Side-chain swaps in a nanobody against acylphosphatase

The target is an acylphosphatase sequence from Eubacteriales: MNRYFIKVYGRVQGVGFRFNTEYLADHFSLTGWVKNCDDGTVEIEAQGQEDDIEAFKIKIQQGNRFIKVKDVYLKKIDVLYEEKSFRIIY

The starting binder is a 118-residue nanobody: EVQLVESGGGLVQPGRSLTLSCAASGFTVWDSFMGWYRQAPGKQRELVAAILDEVLYYADSVKGRFTISRDNAKNSIYLQMNSLRPEDTALYYCARFSEYSDEEIDVWGQGTQVTVSS

Predicted structure:
């Protein structure tokens, strides 16, 4: 059980990226949250099994014809106990 | 003129299915962020499902029961609603998201009523 802070750079706001992130987090059984930031980036905290977080990180960077991830910053952080869901913060 | 026209609503018994349709004109659904919202009596309008390219979203209350889809040839989106419950009773709206936000709607349909009752 590990937890990561992830900051995502690129064309990632207003293009369904937070919805894609929530879908992928649920698919990999991760808990945490995702939000748009005022600087144009998206921030994520994701918690779960290390292999699942690694797969999640790869998948959120693939994008599509609307989502274009340019770079990610990733930092391991302390786990939160009793977190049960992944949610979009507005 | 940009327009969204919903159809397919009705009165159904719990456990049954309905398919809602939304025909778009004045733009292409292929290039658009589209969604279904619903508003139950006395409640705020809530996002039910959304589609952009291959990205899909479903509200927790409908996951596994509802499916959003798109038909580019008919310039339409659909909502397949299975295992309907009384709490799904609402006015259902087709919507297009603003190109500047995945939280704001710039085109609404007029809505189609779905009533789930014995």
């Amino acid at each position: 059980m590990n937890r990561y802070f992830i900051k995502v750079y690129g064309r990632v706001q207003g293009v369904g990226f937070r919805f894609n992130t929530e879908y992928l987090a649920d698919h990999f059984s991760l808990t945490g949250w995702v939000k748009n930031c005022d600087d144009g980036t998206v921030e994520i905290e994701a918690q779960g099994q290390e292999d699942d977080i690694e797969a999640f990180k790869i998948k959120i960077q693939q994008g599509n014809r609307f989502i274009k991830v340019k770079d990610v910053y990733l930092k391991k952080i302390d786990v939160l106990y009793e977190e049960k869901s992944f949610r979009i913060i507005y | 003129e940009v327009q969204l026209v919903e159809s397919g609503g009705g009165l159904v018994q719990p456990g049954r299915s309905l398919t809602l349709s939304c025909a778009a004109s004045g733009f292409t659904v292929w290039d658009s962020f589209m969604g279904w919202y619903r508003q139950a009596p006395g409640k705020q309008r809530e996002l039910v499902a959304a589609i952009l390219d291959e990205v899909l979203y479903y509200a927790d209350s409908v996951k596994g029961r509802f499916t959003i889809s798109r038909d580019n040839a008919k310039n339409s989106i659909y909502l397949q609603m299975n295992s309907l419950r009384p709490e799904d009773t609402a006015l259902y709206y087709c919507a297009r998201f603003s190109e500047y936000s995945d939280e704001e709607i710039d085109v609404w349909g007029q809505g189609t009523q779905v009533t789930v009752s014995s």

Residues are numbered sequentially along each chain, not by an antibody scheme. All structures and outcomes here come from computation, not experiment.

The site on the target includes a loop running through Gly14, Val15 and Gly16, the helix that follows with Arg18 and Phe19, and a second loop bearing Arg65 and Phe66. The nanobody meets both arginines with acidic side chains: Asp31 and Asp53 pair with Arg65, while Asp102 and Glu103 pair with Arg18. Several of its hydrophobic and aromatic residues gather around the target's Phe19. Each design below makes one swap in the incumbent, the best design so far, and is compared with it.

With L52F, in CDR2, predicted affinity goes up. The binder's Leu52 lies against the target's Val15 and Phe66, whereas Phe52 rests on Gly16 and Phe19. The binder's Phe33 makes the opposite move, so both patches stay covered, and its Asp102 gains a hydrogen bond to the backbone of the target's Gly16. A flat ring may suit the surface that glycine leaves open, though the benefit could come from the whole rearrangement. This design becomes the incumbent.

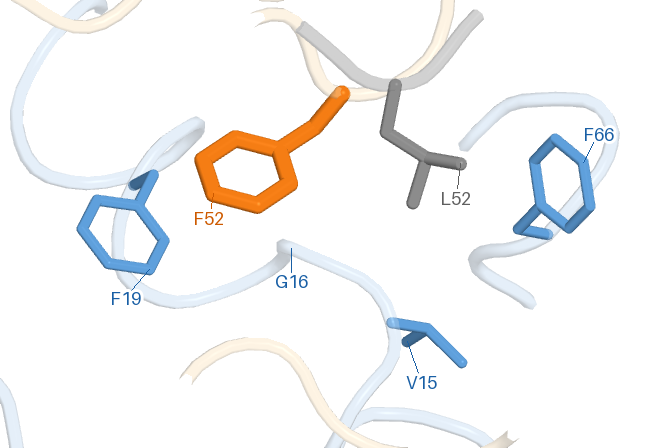
L52F, with the old side chain in gray, the new one in orange, and target residues Val15, Gly16, Phe19 and Phe66 in blue. Dashes in these pictures mark polar contacts in a single prediction; the description keeps to bonds found in a majority of the models.

According to the prediction, D102E in CDR3 makes the binder far worse at holding the target. Asp102 nestles against the target's Gly14, Gly16 and Phe19, combining its backbone hydrogen bond with a salt bridge to Arg18. Glutamate keeps the charge but is one carbon longer, and the binder can no longer be placed reliably. Charge alone is apparently not enough.

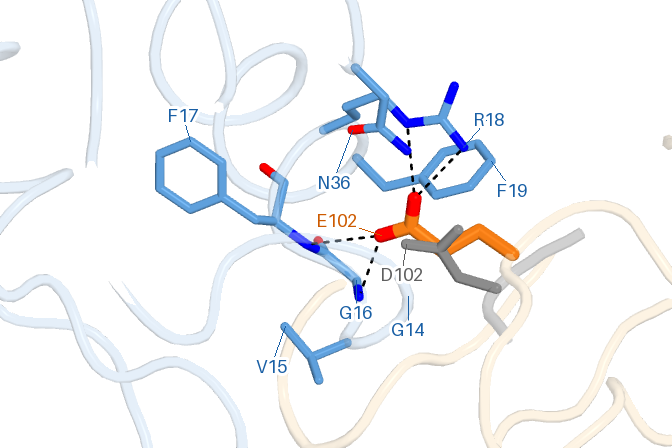
D102E beside the target's Gly14 to Phe19 stretch and Asn36.

D31S, in CDR1, probably gives a much worse binder. Asp31 forms a salt bridge with the target's Arg65, which a short, neutral serine cannot do. That loss is the likely cause, although there is no trustworthy model of the new complex to inspect.

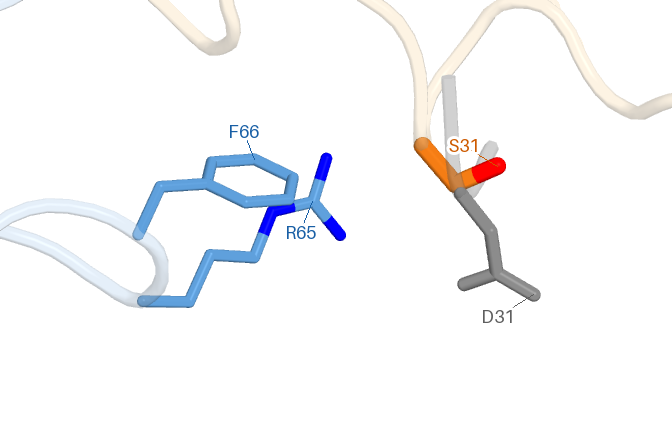
D31S with target residues Arg65 and Phe66.

The computed consequence of D102L is greatly weakened binding. Leucine branches much as aspartate does, but its side chain can neither pair with the target's Arg18 nor accept a hydrogen bond. No convincing complex emerges, suggesting that shape cannot stand in for polar chemistry.

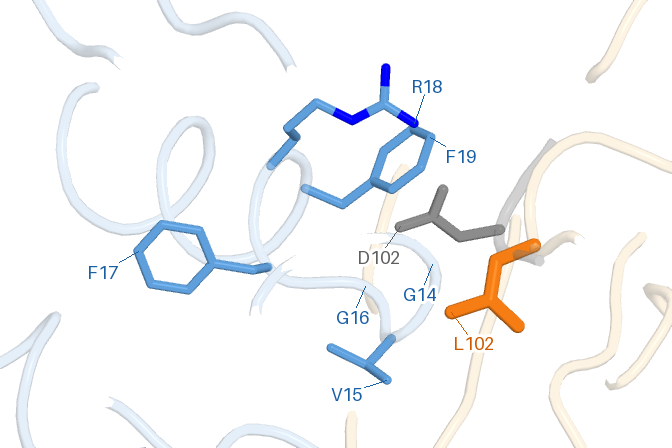
D102L laid onto the incumbent's pose, beside target residues Gly14 to Phe19.

With D102W, predicted affinity drops sharply. A large indole replaces the small carboxylate, and the binder's position becomes uncertain. Tryptophan gives up the salt bridge and may also be too bulky to sit so near the target's backbone.

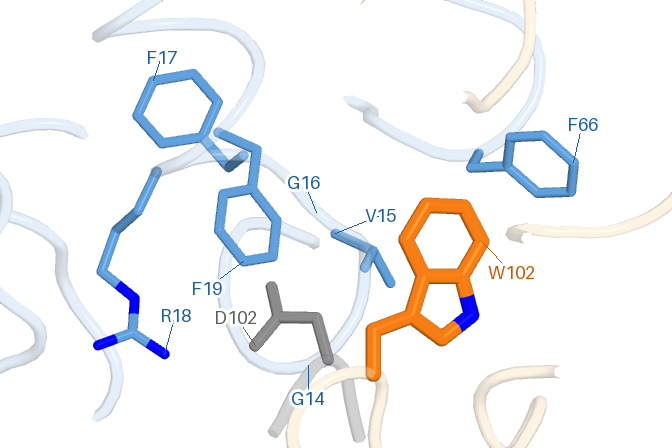
D102W with the target's Gly14 to Phe19 stretch and Phe66.

The prediction has D102Y making the binder much worse at holding the target. Tyrosine can form hydrogen bonds, but its uncharged hydroxyl sits at the far end of a ring, presumably out of place for the bond aspartate makes. The modelling finds no dependable fit.

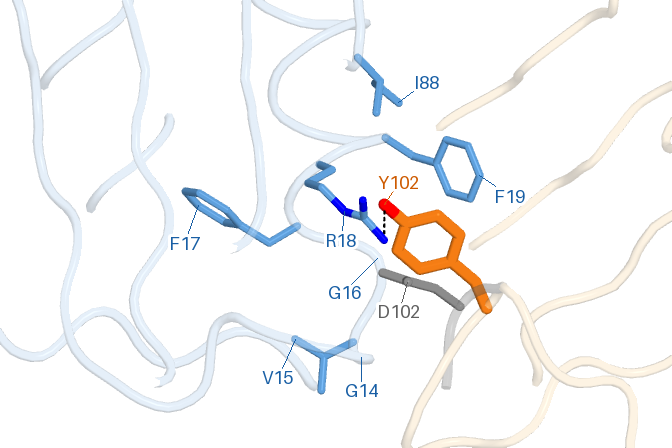
D102Y with target residues Gly14 to Phe19 and Ile88.

D53Y, in CDR2, is expected to be a far poorer binder. Asp53 leans on the target's Arg65 and Phe66 and forms a salt bridge with the arginine. A tyrosine could in principle stack on either, yet no reliable arrangement appears. As at position 31, the negative charge seems to matter, though added bulk may hurt too.

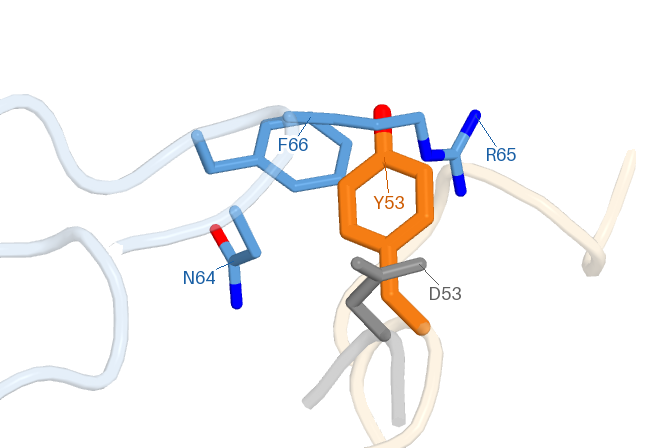
D53Y laid onto the incumbent's pose, near target residues Asn64, Arg65 and Phe66.

F52R results in much weaker modelled binding. It trades the ring covering the target's Gly16 and Phe19 for a flexible, positively charged side chain, and leaves the binding geometry unresolved. Arginine is plausibly a poor match for a nonpolar patch in a site already flanked by arginines.

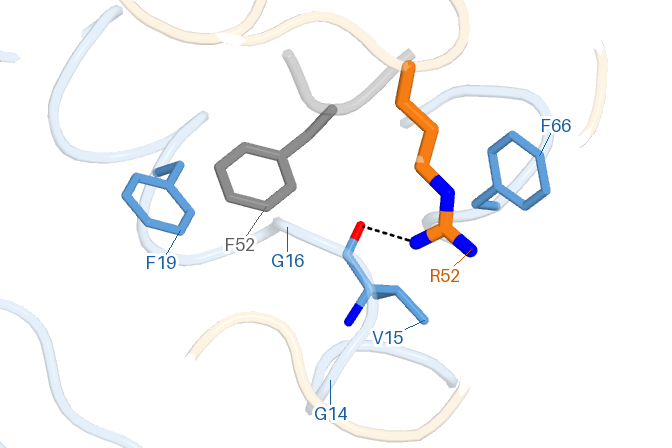
F52R with target residues Gly14, Val15, Gly16, Phe19 and Phe66.

With Y100N, in CDR3, predicted affinity rises. Tyr100 only grazes the target's Arg11 and Gly14, and the smaller Asn100 does the same, so the contacts do not explain the gain. The incumbent now carries L52F and Y100N.

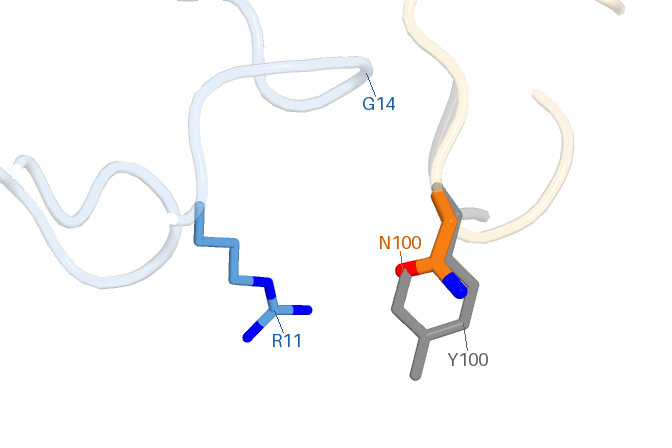
Y100N near the target's Arg11 and Gly14.

According to the prediction, Y57H in CDR2 makes the binder better at holding the target. Both Tyr57 and His57 sit against the target's Phe19. The smaller ring may fit there more comfortably, but its contact partner is unchanged. Y57H joins the other two swaps in the incumbent.

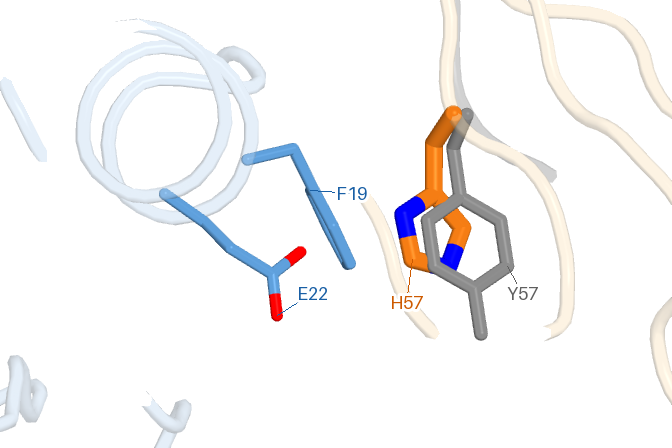
Y57H with target residues Phe19 and Glu22.

F52L, a return to the starting residue, probably gives a worse binder. Leu52 goes back to the target's Val15 and Phe66, and the binder's Phe33 goes back to Gly16 and Phe19. The binder's Asp102 loses a hydrogen bond that it makes in the incumbent to the backbone of the target's Val15. His57 gains one to the target's Glu22, apparently too little to compensate. Phe52 stays.

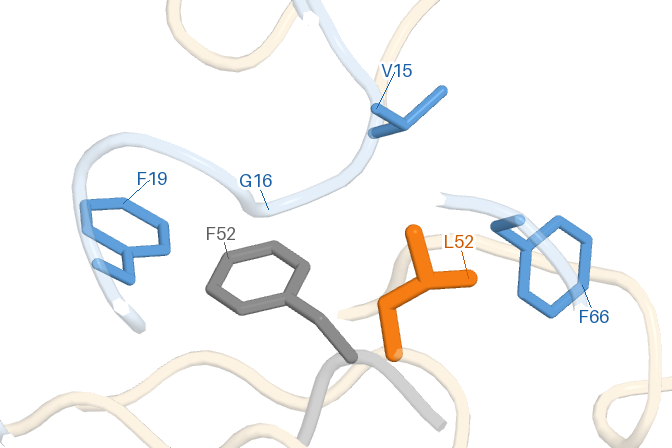
F52L among target residues Val15, Gly16, Phe19 and Phe66.

The predicted consequence of N100Y is greatly weakened binding. Asn100 brushes the target's Arg11 and Gly14, while the restored tyrosine brushes only Gly14, and the binder's His57 again picks up a hydrogen bond to the target's Glu22. Such small changes do not account for so large a drop, but the direction agrees with the earlier comparison at this position.

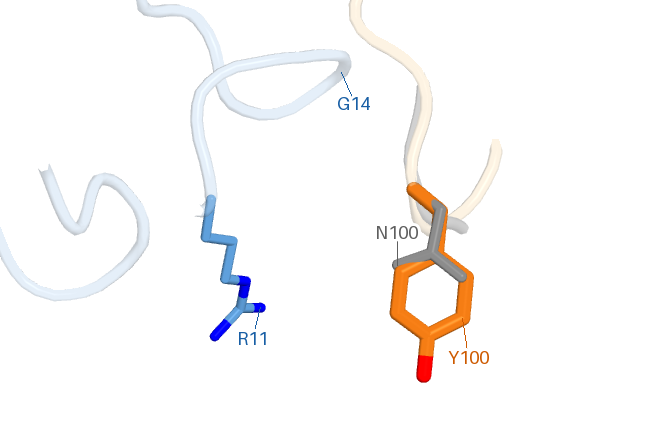
N100Y near target residues Arg11 and Gly14.

With H57M, computed affinity goes down. Methionine still contacts the target's Phe19, as histidine and tyrosine do, so merely reaching that ring does not separate the three. Perhaps a compact ring suits the spot better than either a larger ring or a flexible chain.

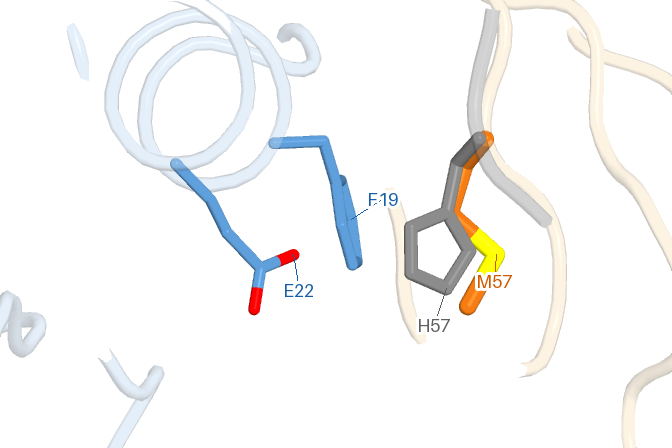
H57M with the target's Phe19 and Glu22.

D102Y, now made alongside Asn100 and His57, is predicted to leave the binder far worse at holding the target. In this incumbent, Asp102 hydrogen-bonds to the backbone of the target's Val15 and Gly16 while pairing with Arg18. Tyrosine again yields no credible complex, so the gains elsewhere do not make it tolerable.

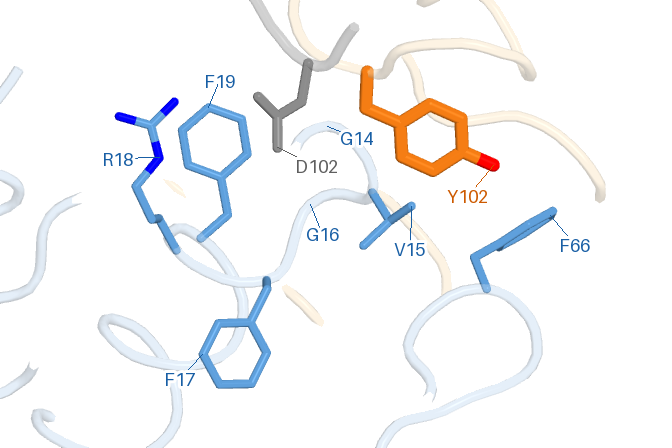
D102Y beside target residues Gly14 to Phe19 and Phe66.

D102A is expected to be a much worse binder. Alanine removes the carboxylate without adding bulk, and the binder still has no well-defined placement. Crowding therefore seems unlikely to be the whole story at position 102. What every replacement lacks is a negative charge at aspartate's reach.

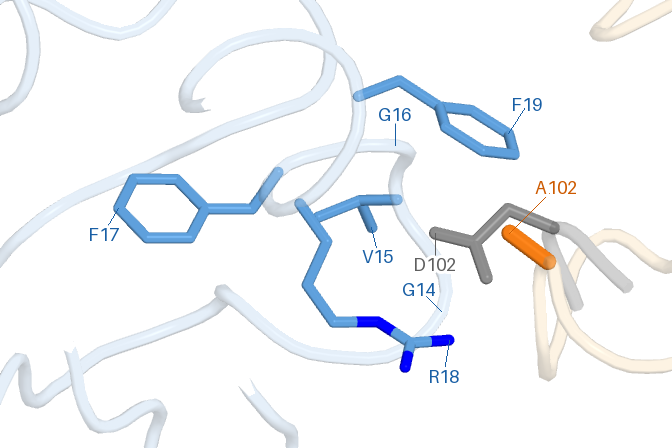
D102A with the target's Gly14 to Phe19 stretch.

The modelled consequence of E103D, in CDR3, is weakened binding. Glu103 forms a salt bridge with the target's Arg18 and lies against Tyr90. The shorter Asp103 keeps the salt bridge but loses the tyrosine contact, which suggests that glutamate's extra length is useful here. Glu103 stays.

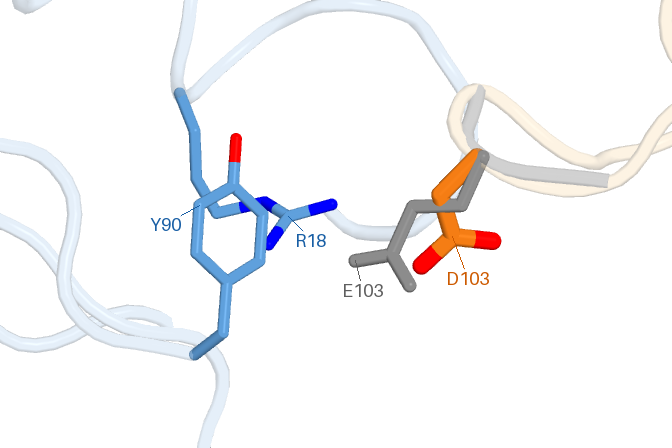
E103D with target residues Arg18 and Tyr90.

The best design of the series carries L52F, Y57H and Y100N. Its interface is modelled with confidence, and it is predicted to bind far better than the starting nanobody.

Its sequence is: EVQLVESGGGLVQPGRSLTLSCAASGFTVWDSFMGWYRQAPGKQRELVAAIFDEVLHYADSVKGRFTISRDNAKNSIYLQMNSLRPEDTALYYCARFSENSDEEIDVWGQGTQVTVSS

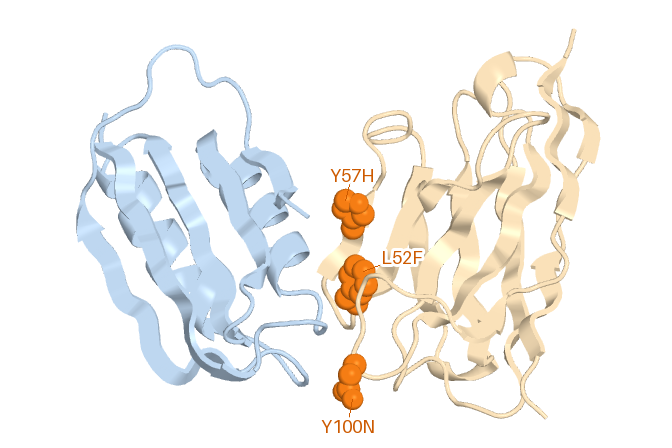
The whole final complex, with the target in pale blue, the binder in pale orange and the side chains that differ from the start as orange spheres.

Against this target, the predictions favor acidic side chains of the proper length facing Arg18 and Arg65. The binder's Asp102 is the clearest case, engaging both Arg18 and the loop backbone just before it, and even glutamate is no substitute. Next door the preference reverses, with Glu103 long enough to touch the target's Tyr90 as well. The binder's Asp31 and Asp53 are both worth keeping opposite Arg65.

Alongside these charges, the predictions favor rings: the binder's Phe52 over the target's Gly16 and Phe19, accompanied by Phe33 on Val15 and Phe66, and a compact His57 against Phe19. At the edge of the interface they prefer asparagine to tyrosine at position 100, for reasons the contacts leave open. The things to avoid are neutral replacements for those aspartates, a change in length of either acid facing Arg18, and a positive charge at position 52.